A tyrosine on one strand of the target, a TonB family protein from Acidiphilium sp. PM, offers binders an aromatic ring and a hydroxyl amid charged neighbours. The binder here is an antibody Fv.

Target sequence: MHVTQTMRMLGVNGTAFIEFTLAPNGKLLSAQVYRSSGNPLIDRAALDAVRHHRFPPFPGTEDKTFAVPIEIRVGE

Starting Fv: VH: EVKLVESGGGLVKPGGSLKLSCTASGITLSNNRISWVRQIPEKRLEWVASILSLGYIDYPDSVKGRFTISRDNVRNILYLQMSSLRSEDTALYYCARLSRRSYWGQGTLVTVSS VL: DIVMTQAAFSNPVTLGTSASISCRSTKSLDDDYGDIQFYWYLQKPGQSPQLLIYQVSKRASGVPDRFSSSGSGTDFTLRISRVEAEDVGVYYCAQRLQRTSTFGGGTKLEIK

A model of the two together, with the target as the first chain:
């Protein structure tokens, strides 16, 4: 997970739920906050984590939408 | 071809209960955010329930505690259990996927009247 | 609660000319890092709603390029160039900020 210098200085930790949609080839089609961590820096980091992740392809022709918790911890 | 077909609507008295079903083909309900949306004839649309792929569920305050959304992943059927029905719940109820590839059923009419 | 506001009727337009439909939200829909969940739907007479636009400005599959949409914050506009008879119906804006969804009251497109 990417952590900004500001987050490291503040020692910020938290969990955001990110809803995102993948095409079968693993392409990220959308990402948005489903449940906020209560901290916009954590929410931004969670979105960035999803956007930078390389998703494997999966069988079929149908897009899939997930909502998962993303934990952000300083120094990781 | 994606098809969503609602059923279970009808006439019910205030305070009554009714269970709606939505049978889906061509999409897998458990891979999607799926919603119930209702429409007063020729008037506004109102979202009333959603269920996400991992089973997270949301309702607006207007129906919370009275409506329950559920999903049978084996049969690929979405349900809306409605209780404590009021006249203002009278509407055409749609099963819908509201994402970038949107699908809506034809709706099933619920009439709450004395 | 986020309220989505639309005029009930568009200004009447002549076939082949442009139409514009506005939508305003009571809360900014901007998100610095997330995809903005703002949509336009068309409900033709006797039909279920159909998606025209998602993520503010992206056309749904099969929607002609004469439909376009823009906006940010609280103000959003759908534009239809070269209006055709098949465009008649009620246009709804909608938003989904995180867990909840709300729809505008709908704007009926009128043709002279």
């Amino acid at each position: 997970m990417h952590v900004t210098q500001t987050m490291r200085m503040l020692g910020v930790n938290g969990t955001a739920f990110i809803e995102f949609t993948l095409a079968p080839n693993g392409k990220l089609l959308s990402a948005q906050v489903y449940r906020s961590s209560g901290n916009p820096l954590i929410d931004r980091a969670a979105l960035d984590a999803v956007r930078h992740h390389r998703f494997p392809p999966f069988p079929g022709t149908e897009d899939k939408t997930f909502a998962v918790p993303i934990e952000i911890r300083v120094g990781e | 071809e994606v098809k969503l077909v609602e059923s279970g609507g009808g006439l019910v008295k205030p305070g009554g209960s009714l269970k709606l079903s939505c049978t889906a083909s061509g999409i897998t309900l458990s891979n999607n955010r799926i919603s119930w949306v209702r429409q007063i004839p020729e008037k506004r649309l109102e979202w009333v329930a959603s269920i996400l792929s991992l089973g997270y569920i949301d309702y607006p305050d207007s129906v919370k505690g009275r409506f329950t959304i559920s999903r049978d992943n084996v049969r690929n059927i979405l349900y809306l259990q409605m209780s404590s029905l009021r006249s203002e719940d009278t509407a055409l109820y749609y099963c819908a996927r509201l994402s970038r590839r949107s699908y809506w059923g034809q709706g099933t009419l619920v009439t709450v009247s004395s | 609660d986020i309220v989505m506001t639309q005029a009930a009727f568009s200004n009447p337009v002549t076939l082949g000319t442009s139409a514009s439909i506005s939508c305003r939200s009571t809360k900014s829909l901007d998100d610095d890092y997330g995809d903005i969940q703002f949509y336009w739907y068309l409900q033709k007479p006797g039909q279920s709603p159909q998606l025209l636009i998602y993520q503010v400005s992206k056309r749904a599959s099969g929607v002609p390029d004469r439909f376009s949409s823009s906006g940010s914050g609280t103000d959003f506009t759908l534009r239809i160039s070269r209006v055709e008879a098949e465009d008649v119906g009620v246009y709804y804006c909608a938003q989904r900020l995180q867990r909840t969804s709300t729809f505008g009251g709908g704007t009926k497109l009128e043709i002279k």

All structures and binding effects come from calculation, not experiment. Numbering is sequential along each chain. Binder residues are marked heavy or light, and unmarked residues belong to the target. At the outset, CDR-H2 and CDR-L3 meet Y34, two arginines pair with E19, CDR-H3 reaches D63, and CDR-L1 lies by the helical R44 and R51. The starting design is the first lead.

Trial 1 makes two swaps, heavy N32T and light D35V, and computed binding is essentially unchanged. The valine gives up the aspartate's hydrogen bonds to the A31 backbone and its salt bridge with R51, while the threonine still just grazes T65. New hydrogen bonds elsewhere, to E62 and Q32, may compensate. The lead stays.

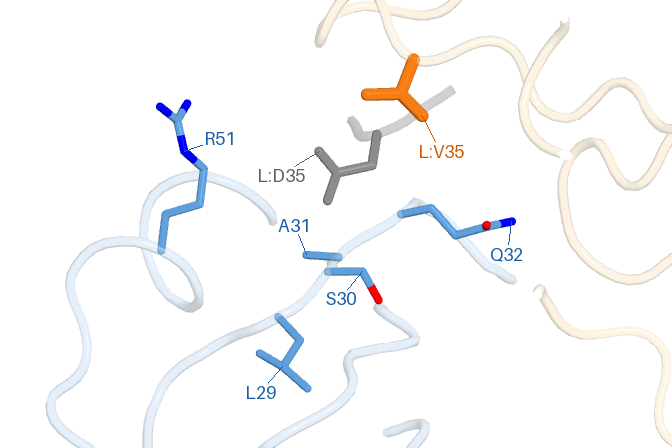
Light D35V near target A31 and R51, with the old side chain gray, the new one orange and target residues blue. Each close-up shows one of several predicted models, with close polar atoms joined by dashes; the description keeps to bonds found in a majority of the models.

Trial 2 combines heavy N31S with light D35I, Q37E and Q98Y, and is predicted to bind more weakly. The original residues meet K64, T65, A31, R51, Q32 and V33. The variant has no reliable placement, so the loss cannot be traced to one swap.

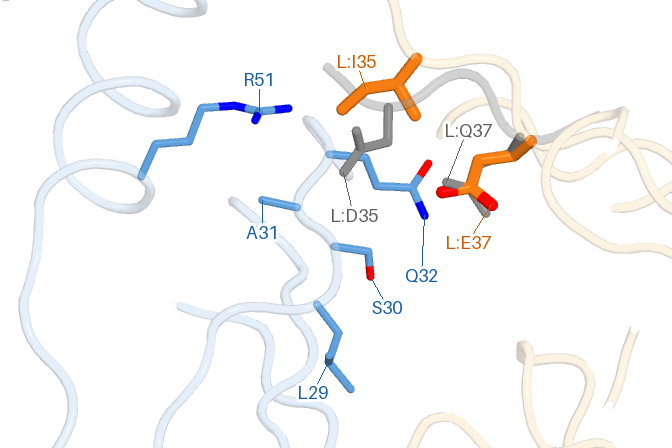
Light D35I and Q37E with target A31, Q32 and R51.

Heavy L52F and light D35Y, in trial 3, give a far poorer predicted binder. Rings replace the CDR-H2 leucine resting against Y34 and the aspartate beside A31. Crowding is plausible, but the modelled complex is too uncertain to show it.

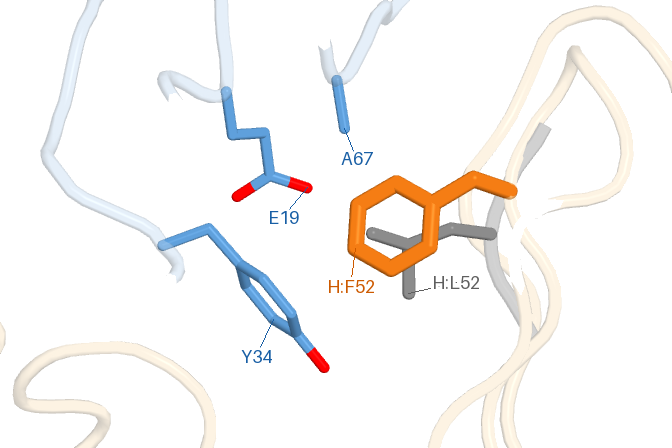
Heavy L52F with target E19, Y34 and A67.

With heavy L52W and light R96K in trial 4, computed binding goes down sharply. No dependable structure emerges. Tryptophan may be too large beside Y34, and lysine keeps the charge that pairs with E19 but lacks arginine's forked hydrogen-bonding tip.

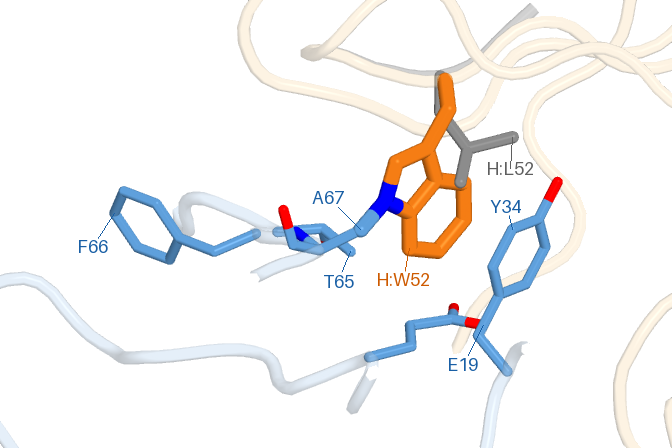
Heavy L52W with target E19, Y34 and A67.

Trial 5, with heavy N31H, S53T and Y56N plus light D35N, scores far below the current lead. Among other changes, it removes the ring that lies across F17, Y34 and R35 and the charge facing R51. How this variant would dock is unclear.

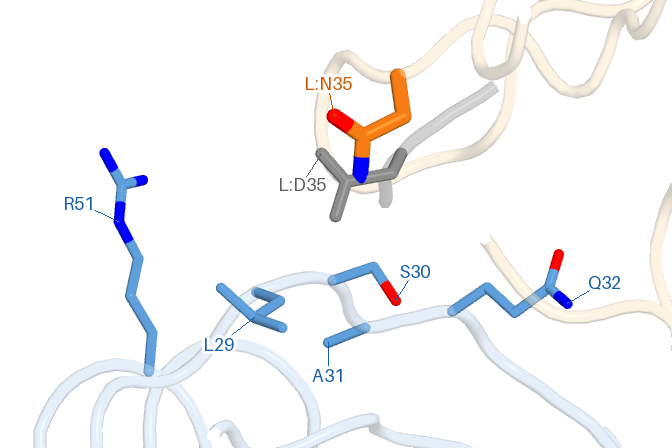
Light D35N with target S30, A31 and R51.

Trial 6 pairs heavy S99N with light R99Y and is predicted to bind more tightly. The tyrosine keeps the arginine's contact with Y34 and R35, adds a backbone hydrogen bond with Y34, and removes a positive charge near R35. The asparagine brushes T65, where serine made no steady contact. Although two salt bridges to D63 disappear, this becomes the current lead.

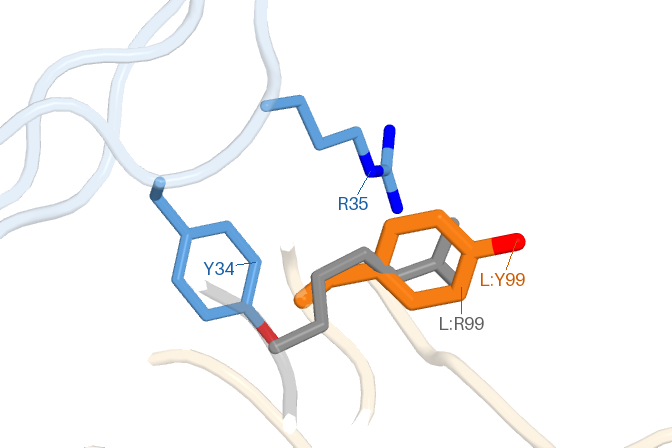
Light R99Y with target Y34 and R35.

In trial 7, heavy R100L and light Y99R yield a much better predicted binder. The CDR-H3 leucine lies against T21 and L29, whereas arginine only skimmed L29 in the lead. Light R99 returns, losing the backbone bond and again bringing like charge near R35. Added nonpolar contact may outweigh that, though neither swap is tested alone. Both carry forward.

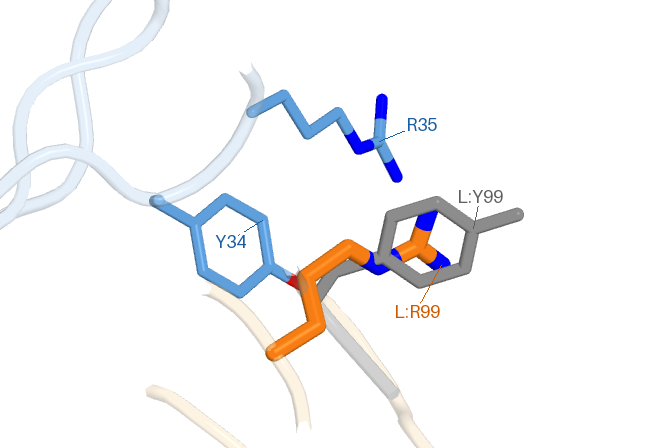
Light Y99R with target Y34 and R35.

Heavy T28R with light Q55V, trial 8, is expected to be a weaker binder. Threonine hydrogen-bonds to E62 through both backbone and side chain, while arginine keeps only the backbone bond despite its complementary charge. The valine loses glutamine's faint contact with L29 and S30.

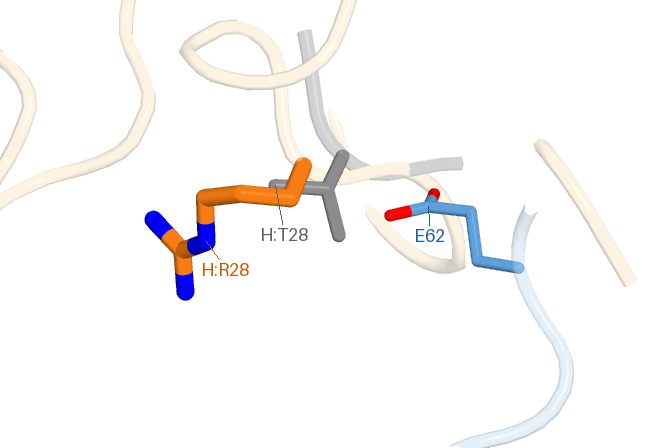
Heavy T28R with target E62.

Trial 9 brings heavy I27Q and L54M together with light Y33W and R99L, and computed binding goes down steeply. The heavy positions are peripheral, whereas light Y33 nestles against V33, R44 and L47, and light R99 against Y34 and R35. With no trustworthy model, the cause stays open.

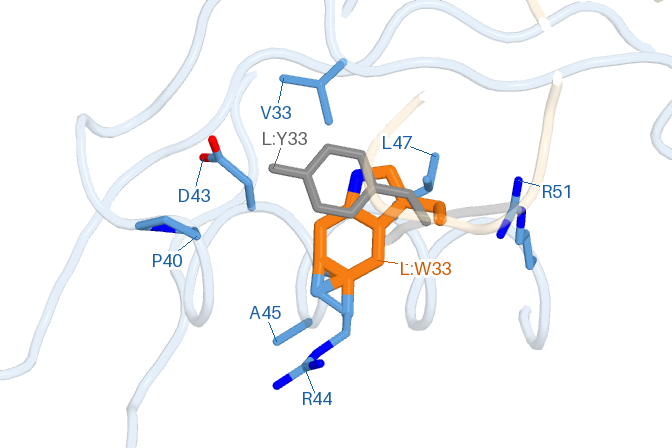
Light Y33W with target V33, R44, L47 and R51.

Trial 10 swaps in heavy R33K, L52M, S53N and Y56R, and is predicted to bind much more weakly. It alters an E19 salt bridge, a hydrogen bond to the T65 backbone and two contacts with Y34 at once. The complex cannot be placed with confidence, so the swaps' effects cannot be separated.

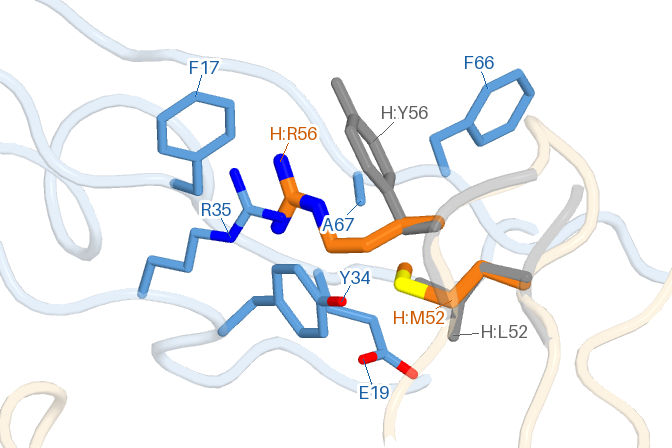
Heavy Y56R and L52M, laid onto the earlier design's pose, with target F17, E19 and Y34.

With heavy L54G and light R99I, trial 11 scores about level with the current lead. Glycine, like leucine, hardly meets A67. Isoleucine keeps the Y34 contact but leaves R35, shedding both packing and repulsion, which may cancel. Neither swap is kept.

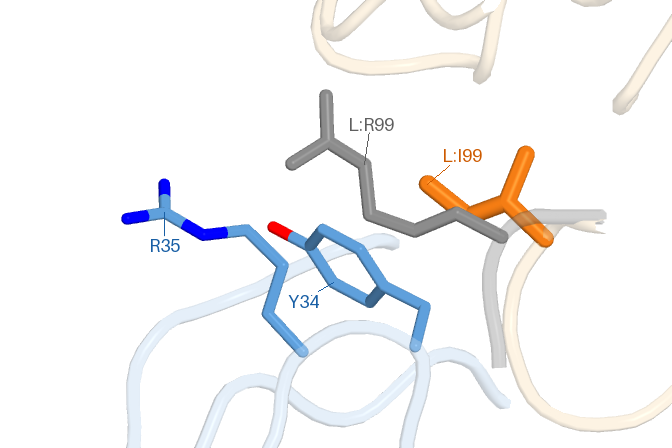
Light R99I with target Y34 and R35.

Heavy D58N and N99I make trial 12 a far poorer predicted binder. The new asparagine still hydrogen-bonds to Y34 but no longer packs against it, and heavy position 99 trades a glancing contact with Q32 for one with S30. CDR-L3 also loses contacts with V33, R35 and S36, suggesting a wider shift.

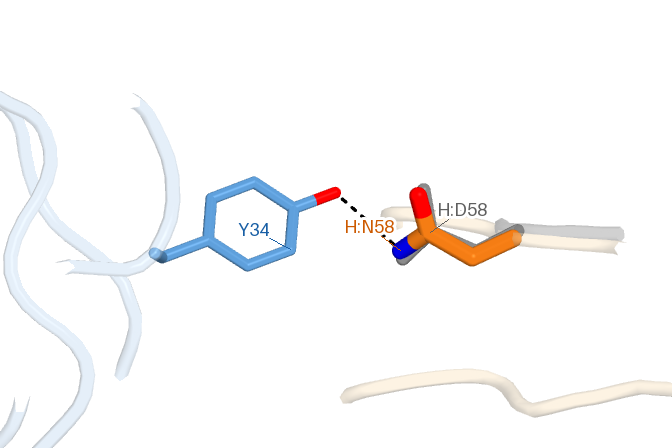
Heavy D58N with target Y34.

Trial 13 combines heavy L100R with light Y33D, L97Y and Q98R, and computed binding goes up. The aspartate gives up tyrosine's contacts with V33 and L47 but forms a salt bridge with R44 and a backbone hydrogen bond to R51. Heavy R100 loses T21, keeps L29 and pairs with D63. Light R98 keeps V33 but drops S36, and light Y97, like the leucine, makes no lasting contact. Charge matching may explain the gain, and all four swaps enter the current lead.

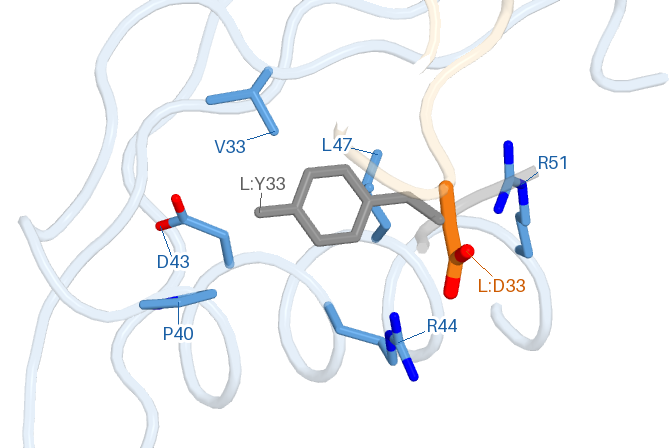
Light Y33D with target R44, L47 and R51.

Heavy S53L and light G34A leave computed binding about where it was in trial 14. Leucine forfeits serine's hydrogen bond to the T65 backbone, while alanine settles against Q32, which glycine only brushed. These may offset each other, and the lead stands.

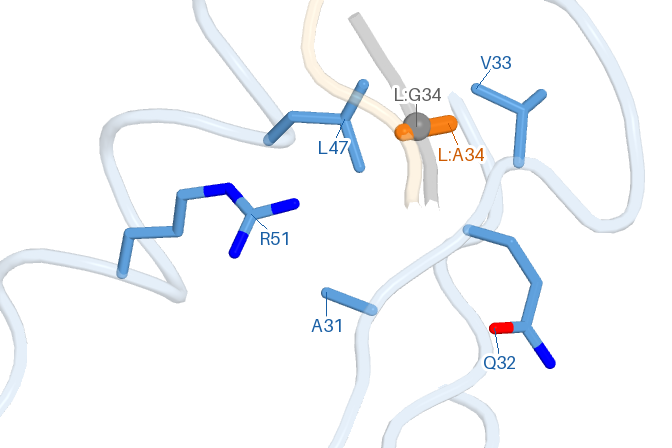
Light G34A with target A31, Q32 and V33.

Trial 15, carrying heavy R100A and light Q37E, R98L and R99Y, is expected to be a much weaker binder. It strips out three arginines, including the partner of D63, and puts an acid at the glutamine that bonds to Q32. The predicted arrangement is too doubtful to say which matters.

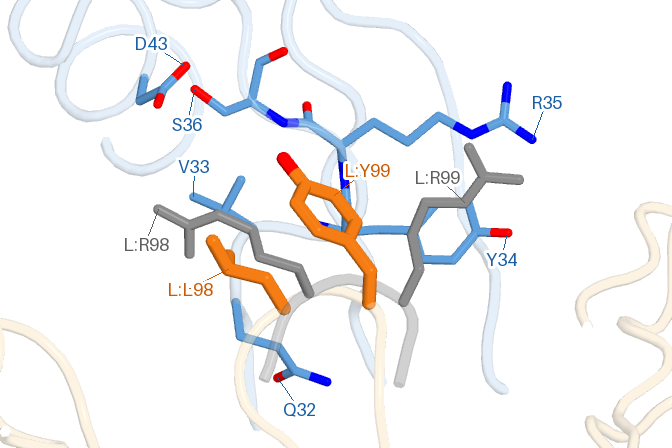
Light R99Y and R98L, laid onto the earlier design's pose, with target V33, Y34 and R35.

In trial 16, heavy R33Q with I57H scores far below the current lead. Neutral glutamine scarcely reaches E19, where arginine made a salt bridge, and histidine stays as marginal to Y34 as isoleucine. The broken charge pair is the likelier cause, though CDR-H1 also loses bonds to E62 and D63.

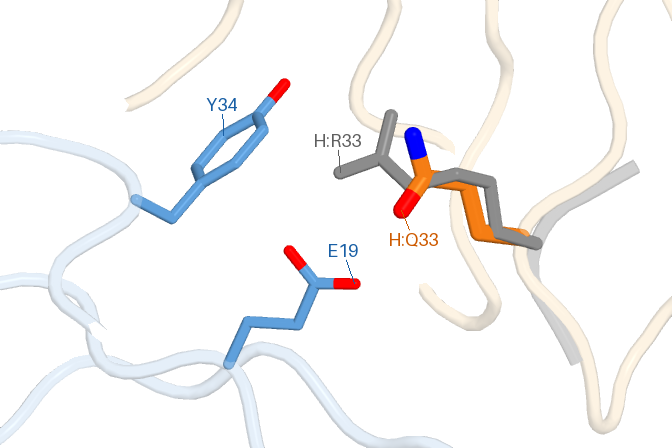
Heavy R33Q with target E19 and Y34.

Trial 17 tries heavy L52G and R100K, and is predicted to bind far more weakly. Glycine has no side chain to set against Y34. Lysine, though still positive, misses D63 and only skims L29. Either loss could contribute.

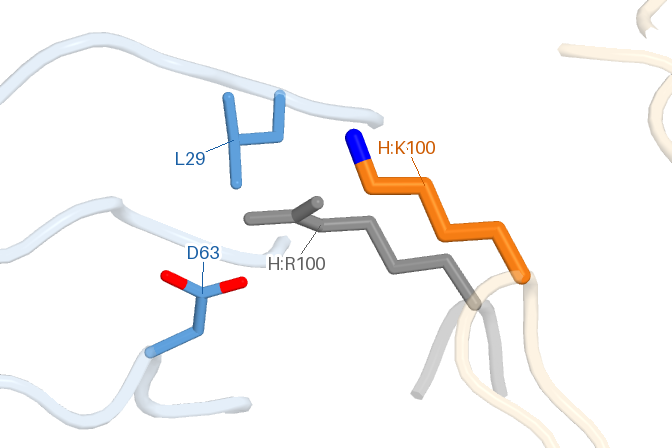
Heavy R100K with target L29 and D63.

Light D33Y and R98L give a poorer predicted binder in trial 18. The tyrosine lies against V33 and bonds to its backbone, abandoning R44 and R51, while leucine keeps arginine's V33 contact. This fits a preference for an acid facing R44, although CDR-H1 contacts with E62 and D63 also fall away.

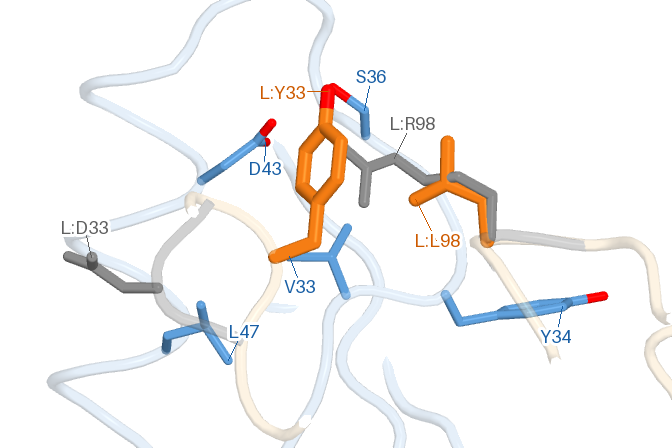
Light D33Y and R98L, with the old binder laid onto the new pose, near target V33, Y34 and L47.

The best design is that of trial 13, which is predicted to bind far more tightly than the start and has a confidently modelled interface. Its net swaps are heavy S99N and light Y33D, L97Y and Q98R.

Final Fv: VH: EVKLVESGGGLVKPGGSLKLSCTASGITLSNNRISWVRQIPEKRLEWVASILSLGYIDYPDSVKGRFTISRDNVRNILYLQMSSLRSEDTALYYCARLNRRSYWGQGTLVTVSS VL: DIVMTQAAFSNPVTLGTSASISCRSTKSLDDDDGDIQFYWYLQKPGQSPQLLIYQVSKRASGVPDRFSSSGSGTDFTLRISRVEAEDVGVYYCAQRYRRTSTFGGGTKLEIK

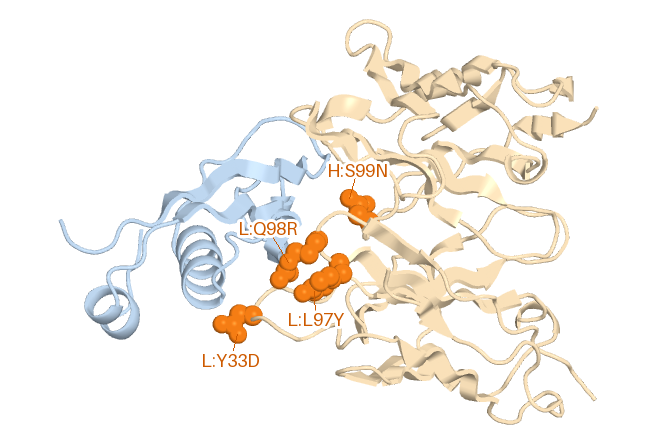
The final complex, target pale blue and binder pale orange, with side chains that differ from the start as orange spheres.

Because every trial changes several residues, the preferences of this target are inferences. Around Y34, the predictions favor a medium-sized aliphatic at heavy 52, an aromatic at heavy 56 and an aspartate at heavy 58. They favor arginines at heavy 33 and light 96 facing E19, an acid at light 33 facing R44, and glutamine at light 37 beside Q32. Heavy 100 appears to need contact with L29, from leucine or from an arginine that also reaches D63. Heavy T28 and N31 supply small polar partners for E62 and T65.

Light 35, light 99 and heavy 53 and 54 look more forgiving, since each can change without a net predicted loss. The predictions argue against rings or glycine at heavy 52, glutamate at light 37, neutralizing heavy R33, and treating lysine as a stand-in for the arginines that face E19 and D63.